The target is a nucleotidyltransferase domain-containing protein from bacteria, and the binder is a nanobody; residues are numbered sequentially along each chain as shown.

Target sequence: MAADLKTISETIKNYANDVRHVMPVDKVILFGSYAKGTATEQSDIDICFFLQSFLGKRRVDILYELLELTHKYKGVYFEPTVFPTEEIERGNPFVQEILRTGIEL

Starting nanobody, the first current lead: QVQLQESGGGLVQAGGSLRLSCAASGSISDFRSMGWYRQAPGKQRELVAVITTVGTFYADSVKGRFTISRDNAKNTVYLQMDSLRPEDTAVYYCNARDKERYTEQYWGQGTQVTVSS

The predicted pose of the binder on its target:
Amino acid sequence: MAADLKTISETIKNYANDVRHVMPVDKVILFGSYAKGTATEQSDIDICFFLQSFLGKRRVDILYELLELTHKYKGVYFEPTVFPTEEIERGNPFVQEILRTGIEL
Amino acid sequence: QVQLQESGGGLVQAGGSLRLSCAASGSISDFRSMGWYRQAPGKQRELVAVITTVGTFYADSVKGRFTISRDNAKNTVYLQMDSLRPEDTAVYYCNARDKERYTEQYWGQGTQVTVSS
């Protein structure tokens, strides 16, 4: 890992908190290589947001907003994804894997 | 069993104000959010505002004009609607989302708001 793990962890938490201030977040889960401890400098930071409501917006519009919020974080590449909170209970295999292997922020 | 009862709708001139109320039967601690939706004739029901345990969030079309608030002692959510416009004319529905069962939602019967010019 080229970057200081403490600095990367702080960056991840700061991004999650930025999102919490602009949309109704129920859960944030770090997953993928950063959650498993196998990340390299080339790894994207996989982060999943569960929202109570998309506020009448399409999923793609929410994703654009999530990506716009990443631009201030130099030296890292976030790969955000988003689901309605209801998906936690709906058996979506991708969501269940995220919940099983991820770290709640 | 959860029941939601809206009140406070009516006829108002453009630029005026109304305050909607929604009283919930049952514990308000059983909800992760309460909110307001609206449906104009011939249109789909759309979100207006939602209040959660962490904050309030609004549709862009009402930001700065509408305010959602909650009185936990009365199990009641309010929508203060200021600077009303004819396009705000709709049936307004109260909504609540279950705290523990993420797929469970509850709806009121609706209250008519009519804004004349």

Every structure and every binding outcome described here was computed, and none was measured in the laboratory.

The first design carried a single mutation, S33Y, in CDR1 of the binder. It was a far poorer predicted binder than the current lead, which stayed unchanged. In the lead, the binder's Ser33 made a hydrogen bond to Gln52, in a loop of the target. With Tyr33, modelling gave no dependable placement of the binder, so no replacement contact can be described. Tyrosine can also form hydrogen bonds, so the likelier problem is its size: a bulky ring had to fit where a very small side chain had been.

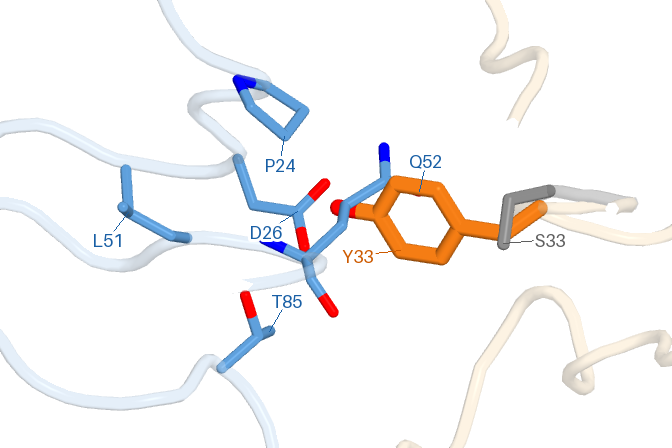
The S33Y mutation, with the old serine in gray, the new tyrosine in orange and target residues including Asp26 and Gln52 in blue, drawn on the earlier design's pose. Dashes in these pictures mark polar contacts in a single prediction; the text goes by what most predictions agree on, which may be fewer bonds.

The next design combined T52Y in CDR2 with R97E in CDR3. It underperformed the current lead by a wide margin in silico and was set aside. Thr52 had made only slight contact with the target's Pro24 and Gln52, whereas Arg97 had formed a salt bridge with Glu86, on a target helix. Neither new residue could be placed reliably. R97E reverses a charge, and a glutamate facing Glu86 would probably repel it. That may have contributed, but the two mutations were not tested apart, so the damage cannot be assigned to either one.

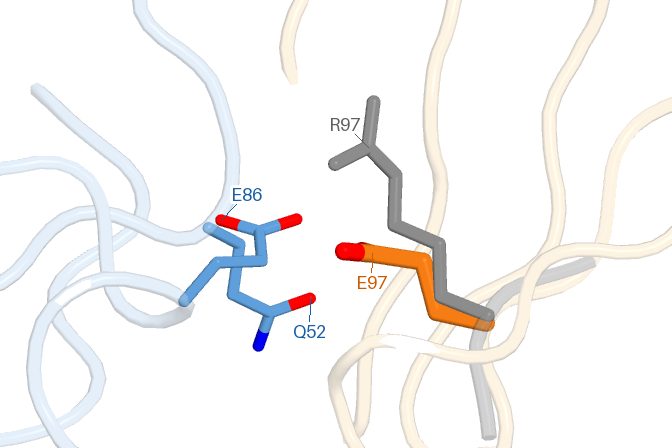
The R97E mutation beside the target's Gln52 and Glu86, drawn on the earlier design's pose.

Y102H, in CDR3, came next. The mutation was predicted to destabilize the complex, and the lead did not change. Tyr102 had rested against Thr85, Ile88 and Glu89 on a target helix, while its backbone made a hydrogen bond to Glu89. The model with His102 settled on no trustworthy arrangement. Histidine keeps an aromatic ring, but a smaller and more polar one, which may have suited the nonpolar surface of Ile88 less well.

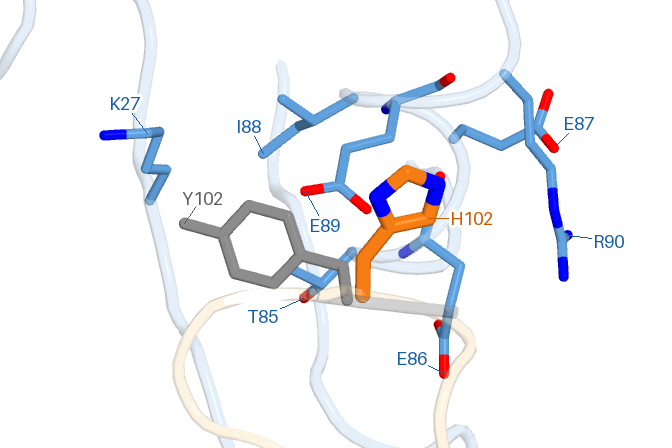
The Y102H mutation near the target's Thr85, Ile88 and Glu89, drawn on the earlier design's pose.

The following design returned to CDR1 with S33R. Its predicted affinity was much lower than that of the current lead, which was kept. Once more the starting point was Ser33 and its hydrogen bond to the target's Gln52, and once more the altered binder had no reliable modelled position. Arginine is long and charged, and its bulk was probably hard to accommodate in the space serine had occupied.

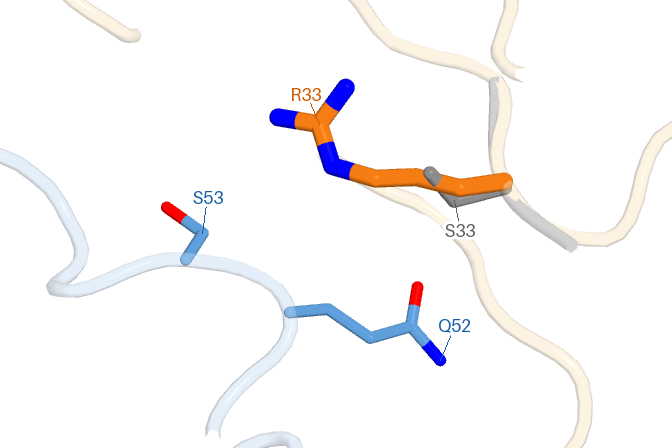
The S33R mutation near the target's Gln52 and Ser53, drawn on the earlier design's pose.

Y102K then placed a lysine in CDR3. This design was a poorer predicted binder than the lead and was not carried forward. Tyr102's contacts with Thr85, Ile88 and Glu89 were the ones at stake, and the model offered no dependable view of what Lys102 did instead. The target's Glu89 might seem to invite a positive charge, but lysine gives up the aromatic ring, and that loss of nonpolar surface next to Ile88 may have mattered more.

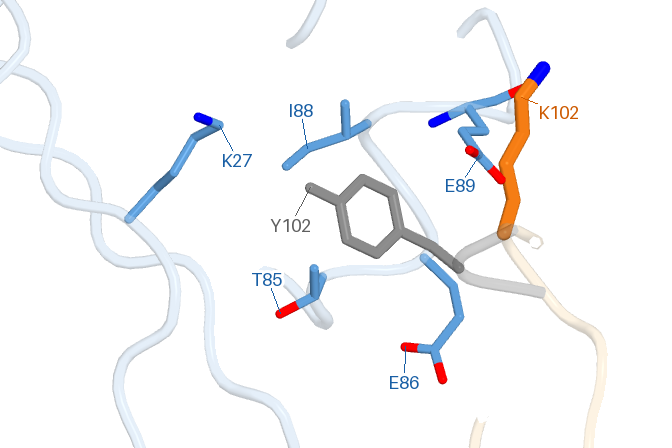
The Y102K mutation among target residues including Lys27, Ile88 and Glu89, drawn on the earlier design's pose.

The next design joined S33W in CDR1 to Y102K in CDR3. It was predicted to destabilize the complex severely, and the lead stood. The mutations affected two separate contacts: Ser33's hydrogen bond to the target's Gln52, and Tyr102's packing against Thr85, Ile88 and Glu89. Neither Trp33 nor Lys102 had a position that could be trusted. Y102K alone had already been unfavorable, though less so, which suggests that the very large tryptophan at position 33 added to the harm.

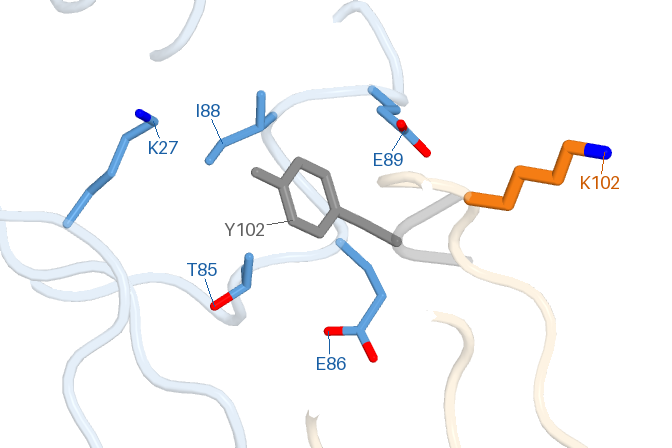
The Y102K mutation of this double mutant near the target's Thr85, Ile88 and Glu89, drawn on the earlier design's pose.

T52I in CDR2 was then paired with Y102F in CDR3. The pair underperformed the current lead by a wide margin in silico. Thr52 had touched the target's Pro24 and Gln52 only lightly, while Tyr102 had lain against Thr85, Ile88 and Glu89. No dependable pose emerged for the double mutant. Phenylalanine keeps tyrosine's ring and loses only its hydroxyl, so the size of the drop is hard to explain from the contacts, and it cannot be divided between the two mutations.

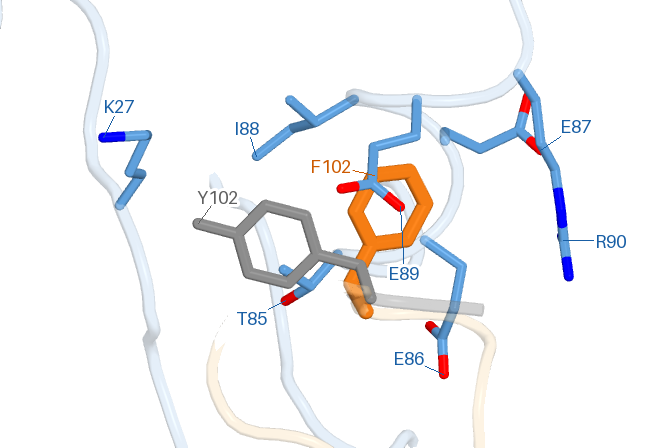
The Y102F mutation of this double mutant near the target's Thr85, Ile88 and Glu89, drawn on the earlier design's pose.

S33F, in CDR1, was the next mutation. Predicted affinity was far lower than the lead's, so serine was retained. Ser33 had been hydrogen-bonded to the target's Gln52, an interaction that phenylalanine's side chain cannot make. The modelled binder again had no trustworthy position. Both the lost polarity and the added bulk could be to blame, but bulk is the feature phenylalanine shares with the tyrosine and arginine tried here on their own.

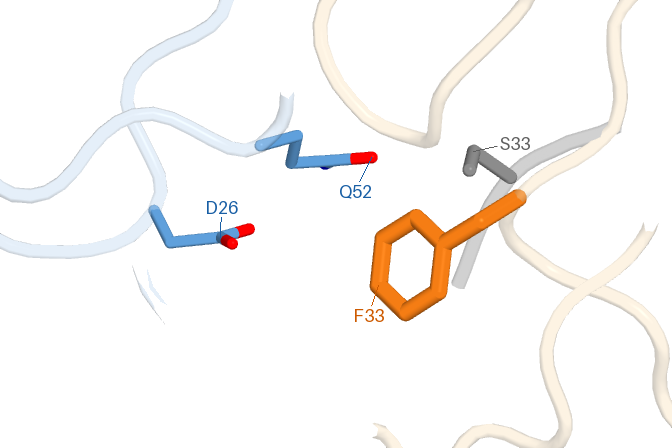
The S33F mutation near the target's Asp26 and Gln52, drawn on the earlier design's pose.

The next design carried Y102N in CDR3. It was a much poorer predicted binder, and the current lead remained in place. Tyr102's broad contact with Thr85, Ile88 and Glu89 was replaced by something the model could not define with any assurance. Asparagine is small and polar, so it probably could not supply the nonpolar surface that tyrosine had offered to Ile88.

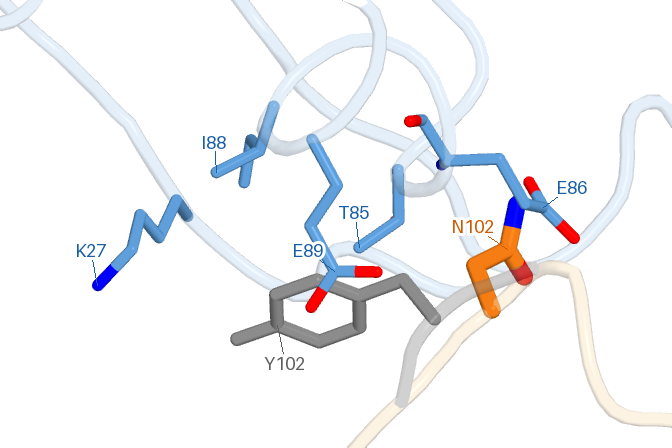
The Y102N mutation near the target's Thr85, Ile88 and Glu89, drawn on the earlier design's pose.

T103W changed the neighboring CDR3 position. The design underperformed the lead in silico and was dropped. Thr103 had sat against the target's Glu86; Trp103 lay against Ile88 instead, and the whole binder shifted. Tyr37 gained a hydrogen bond to Gln52, Leu47 reached Ser53 and Val54 reached Arg20. In exchange, Phe57 lost Leu55, Tyr102 lost Thr85, and Arg97 lost its salt bridge with Glu86. The large indole probably forced the shift, and the new contacts did not make up for those lost.

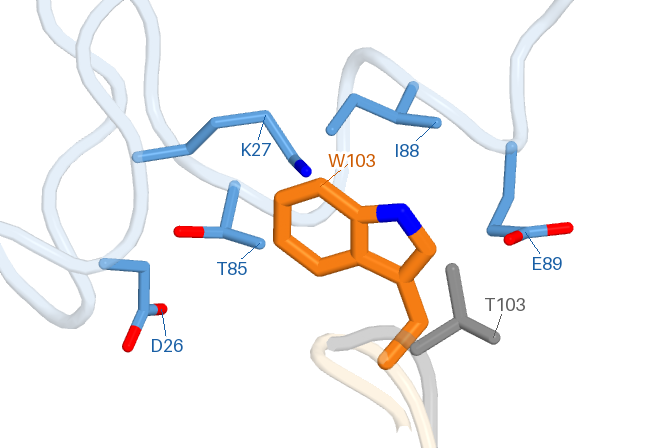
The T103W mutation near the target's Thr85, Ile88 and Glu89, with the old binder laid onto the new pose.

The next design combined two adjacent CDR1 mutations, R32I + S33E. It was a poorer predicted binder than the current lead. Arg32 had formed a salt bridge with Asp26, on a target strand; Ile32 rested on Gln52 instead. Position 33 exchanged its hydrogen bond to Gln52 for one to Ser53. The binder moved, and although Thr52 and Thr53 gained contacts with the target's Pro24 and Gln52, Tyr102 lost Ile88 and Thr103 lost Glu86. Isoleucine has no charge with which to replace the salt bridge, a plausible part of the cost, but the two mutations cannot be separated.

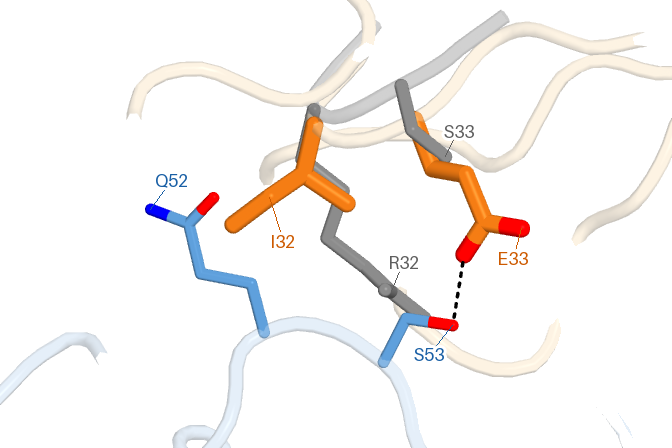
The R32I and S33E mutations near the target's Gln52 and Ser53, with the old binder laid onto the new pose.

T56A, in CDR2, came next. It was predicted to stabilize the complex relative to the lead, and so became the new current lead. Neither Thr56 nor Ala56 had a steady contact with the target. The changes lay elsewhere: Leu47 gained Ser53, Val50 gained Pro24 and Phe57 gained His21, while Tyr102 lost Ile88. The mutation's benefit may therefore be indirect, but the contacts do not show how it arose.

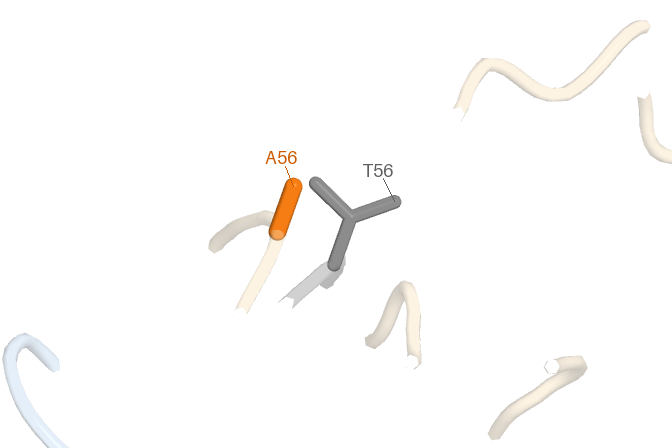
The T56A mutation in CDR2, with no target residue close enough to be drawn.

On this lead, D30S was tried in CDR1. Predicted affinity was essentially unchanged, and the lead kept its aspartate. Position 30 had no steady target contact with either residue. Val54 gained contact with the target's Arg20, and Leu47 lost Ser53. Removing a negative charge here made little difference, probably because the side chain lies away from the interface.

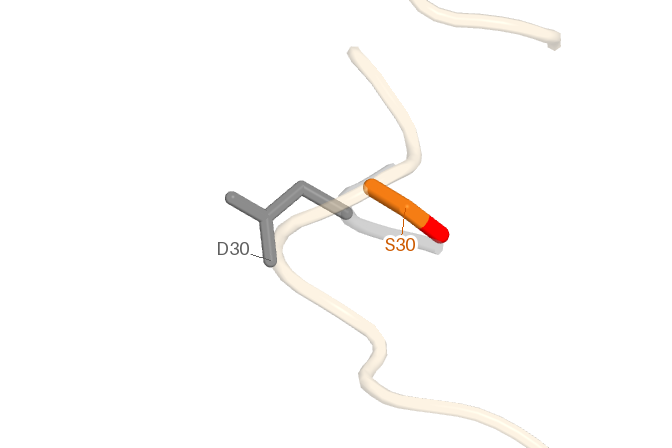
The D30S mutation in CDR1, with no target residue close enough to be drawn.

Y102F was then tested alone on the current lead. It performed about as well as the lead in silico and was not adopted. In this lead, Tyr102 lay against the target's Asp26 and Lys27 and made hydrogen bonds to Lys27 and Glu104. Phe102 kept only the contact with Lys27. The tyrosine hydroxyl thus seems to have contributed little to predicted binding in this setting, even though its loss went with fewer polar contacts.

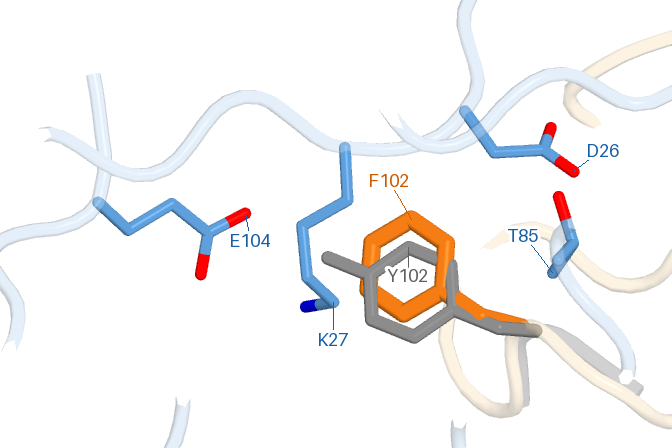
The Y102F mutation near the target's Asp26, Lys27, Thr85 and Glu104.

The next mutation, A56P, revisited CDR2. The design was neither a better nor a poorer predicted binder to any meaningful degree, and alanine stayed in the lead. Neither residue had a steady contact with the target, and no other contact changed. Proline is more rigid than alanine, but the loop apparently tolerated it.

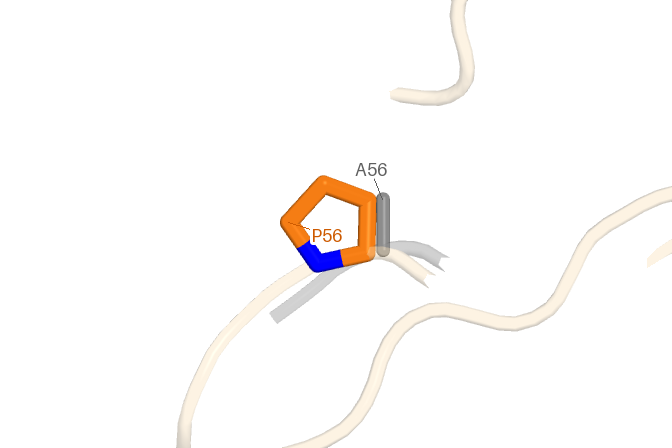
The A56P mutation in CDR2, with no target residue close enough to be drawn.

R97H, in CDR3, followed. It was predicted to destabilize the complex, so arginine was kept. In the current lead, Arg97 both touched the target's Gln52 and formed a hydrogen bond to it; His97 kept the touch but lost the hydrogen bond. Histidine is shorter and carries a weaker positive charge, which probably made it a less effective partner for this polar, partly acidic region.

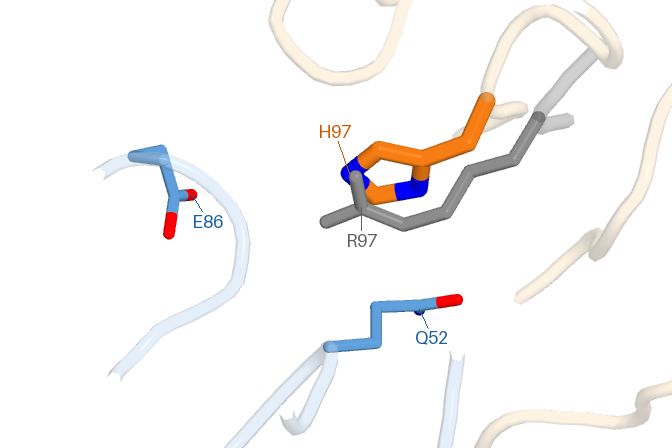
The R97H mutation near the target's Gln52 and Glu86.

The next design paired V50Q in CDR2 with T103K in CDR3. Its predicted affinity was far lower than the lead's. Val50 had rested on the target's Pro24, and Thr103 had both touched and hydrogen-bonded to Glu89. Neither substitute could be placed with confidence. Polar glutamine is probably a weaker match for Pro24 than valine was, but lysine's charge should have suited Glu89, so the contacts leave the scale of the loss unexplained, and the two mutations remain entangled.

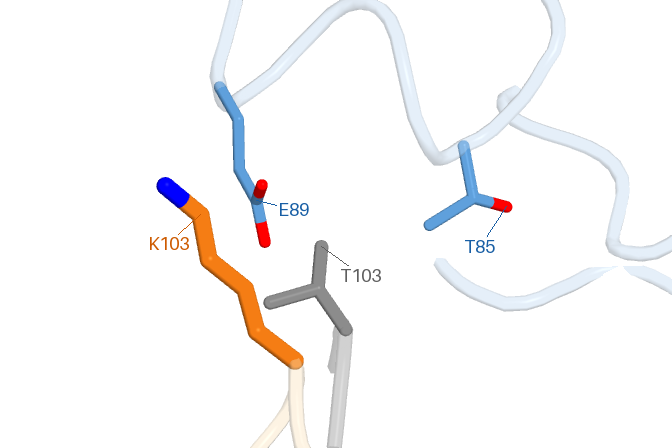
The T103K mutation of this double mutant near the target's Thr85 and Glu89, drawn on the earlier design's pose.

F57I, in CDR2, was tried next. It outperformed the current lead in silico and replaced it. Phe57 had touched the target's His21, Val22, Met23, Pro24 and Leu55; Ile57 kept only Val22, Met23 and Pro24. Around it, Tyr37 gained a hydrogen bond to Gln52, Leu47 gained Pro24 and Val54 gained Arg20, while Val50 lost Pro24 and Tyr102 lost its hydrogen bond to Lys27. The smaller isoleucine still offers a nonpolar surface, and may have let neighboring residues come closer.

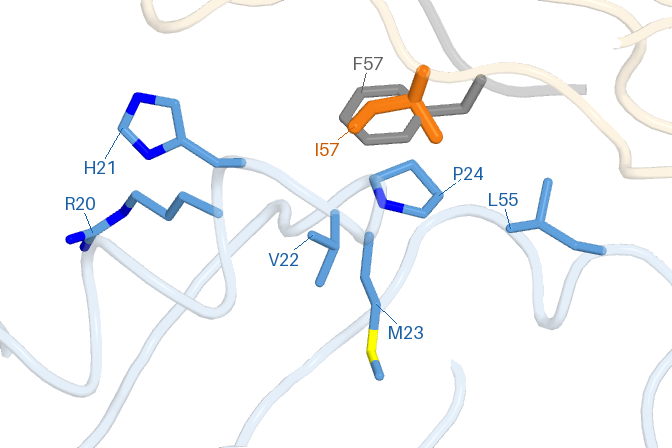
The F57I mutation near the target's His21, Val22, Met23, Pro24 and Leu55.

The next design combined V54Y in CDR2 with Y102L in CDR3. It was a better predicted binder than the lead and took its place. Val54 had rested on the target's Arg20 and His21; Tyr54 kept both, added Asn17, and formed hydrogen bonds to Asn17 and Arg20. Leu102 touched the same residues as Tyr102 had, Lys27 and Ile88, and Arg97 gained a salt bridge with Glu86. Tyrosine's greater reach and its hydroxyl fit the new contacts at position 54, but the gain belongs to the pair, since neither mutation was tested alone on this lead.

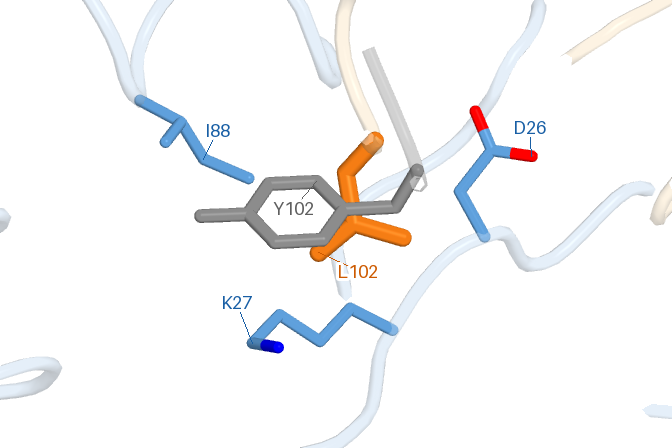
The Y102L mutation near the target's Asp26, Lys27 and Ile88.

This last design was the best overall, with a far higher predicted affinity than the starting nanobody. It carries V54Y + T56A + F57I + Y102L.

Final sequence: QVQLQESGGGLVQAGGSLRLSCAASGSISDFRSMGWYRQAPGKQRELVAVITTYGAIYADSVKGRFTISRDNAKNTVYLQMDSLRPEDTAVYYCNARDKERLTEQYWGQGTQVTVSS

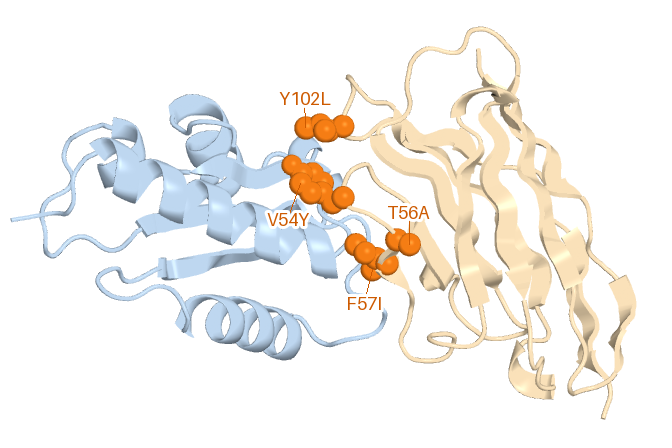
The whole final complex, with the target in pale blue, the binder in pale orange and the side chains that differ from the start shown as orange spheres.

Taken together, the predictions favor a binder that matches the target's mix of acidic, polar and nonpolar patches. Position 33 favors a small polar residue: serine hydrogen-bonds to Gln52, and every larger replacement fared worse, although tryptophan and glutamate were tried only alongside other mutations. Position 97 favors arginine, which in the final model forms salt bridges with Asp26 and Glu86. Histidine was poorer there, and the charge reversal to glutamate is best avoided, though it was tested only in a pair. Arginine at 32 also pairs with Asp26, but its one replacement came with a second mutation, so its importance is less certain.

In CDR2, position 57 favors a compact nonpolar side chain against Val22, Met23 and Pro24, with isoleucine preferred to phenylalanine. Tyrosine at 54 appears well suited to Asn17, Arg20 and His21, with the caution that it arrived together with Y102L. Position 102 favors a largely nonpolar side chain near Lys27 and Ile88. Histidine, lysine and asparagine were all unfavorable in the starting design, phenylalanine matched tyrosine in a later lead, and leucine was part of the best pair. At 103, threonine contacts Ile88 and Glu89; tryptophan was poorer, and lysine failed only in combination. Leu47 supplies further nonpolar contact but was never varied. Away from the direct contacts, position 56 favored alanine over threonine and tolerated proline, while position 30 accepted either aspartate or serine.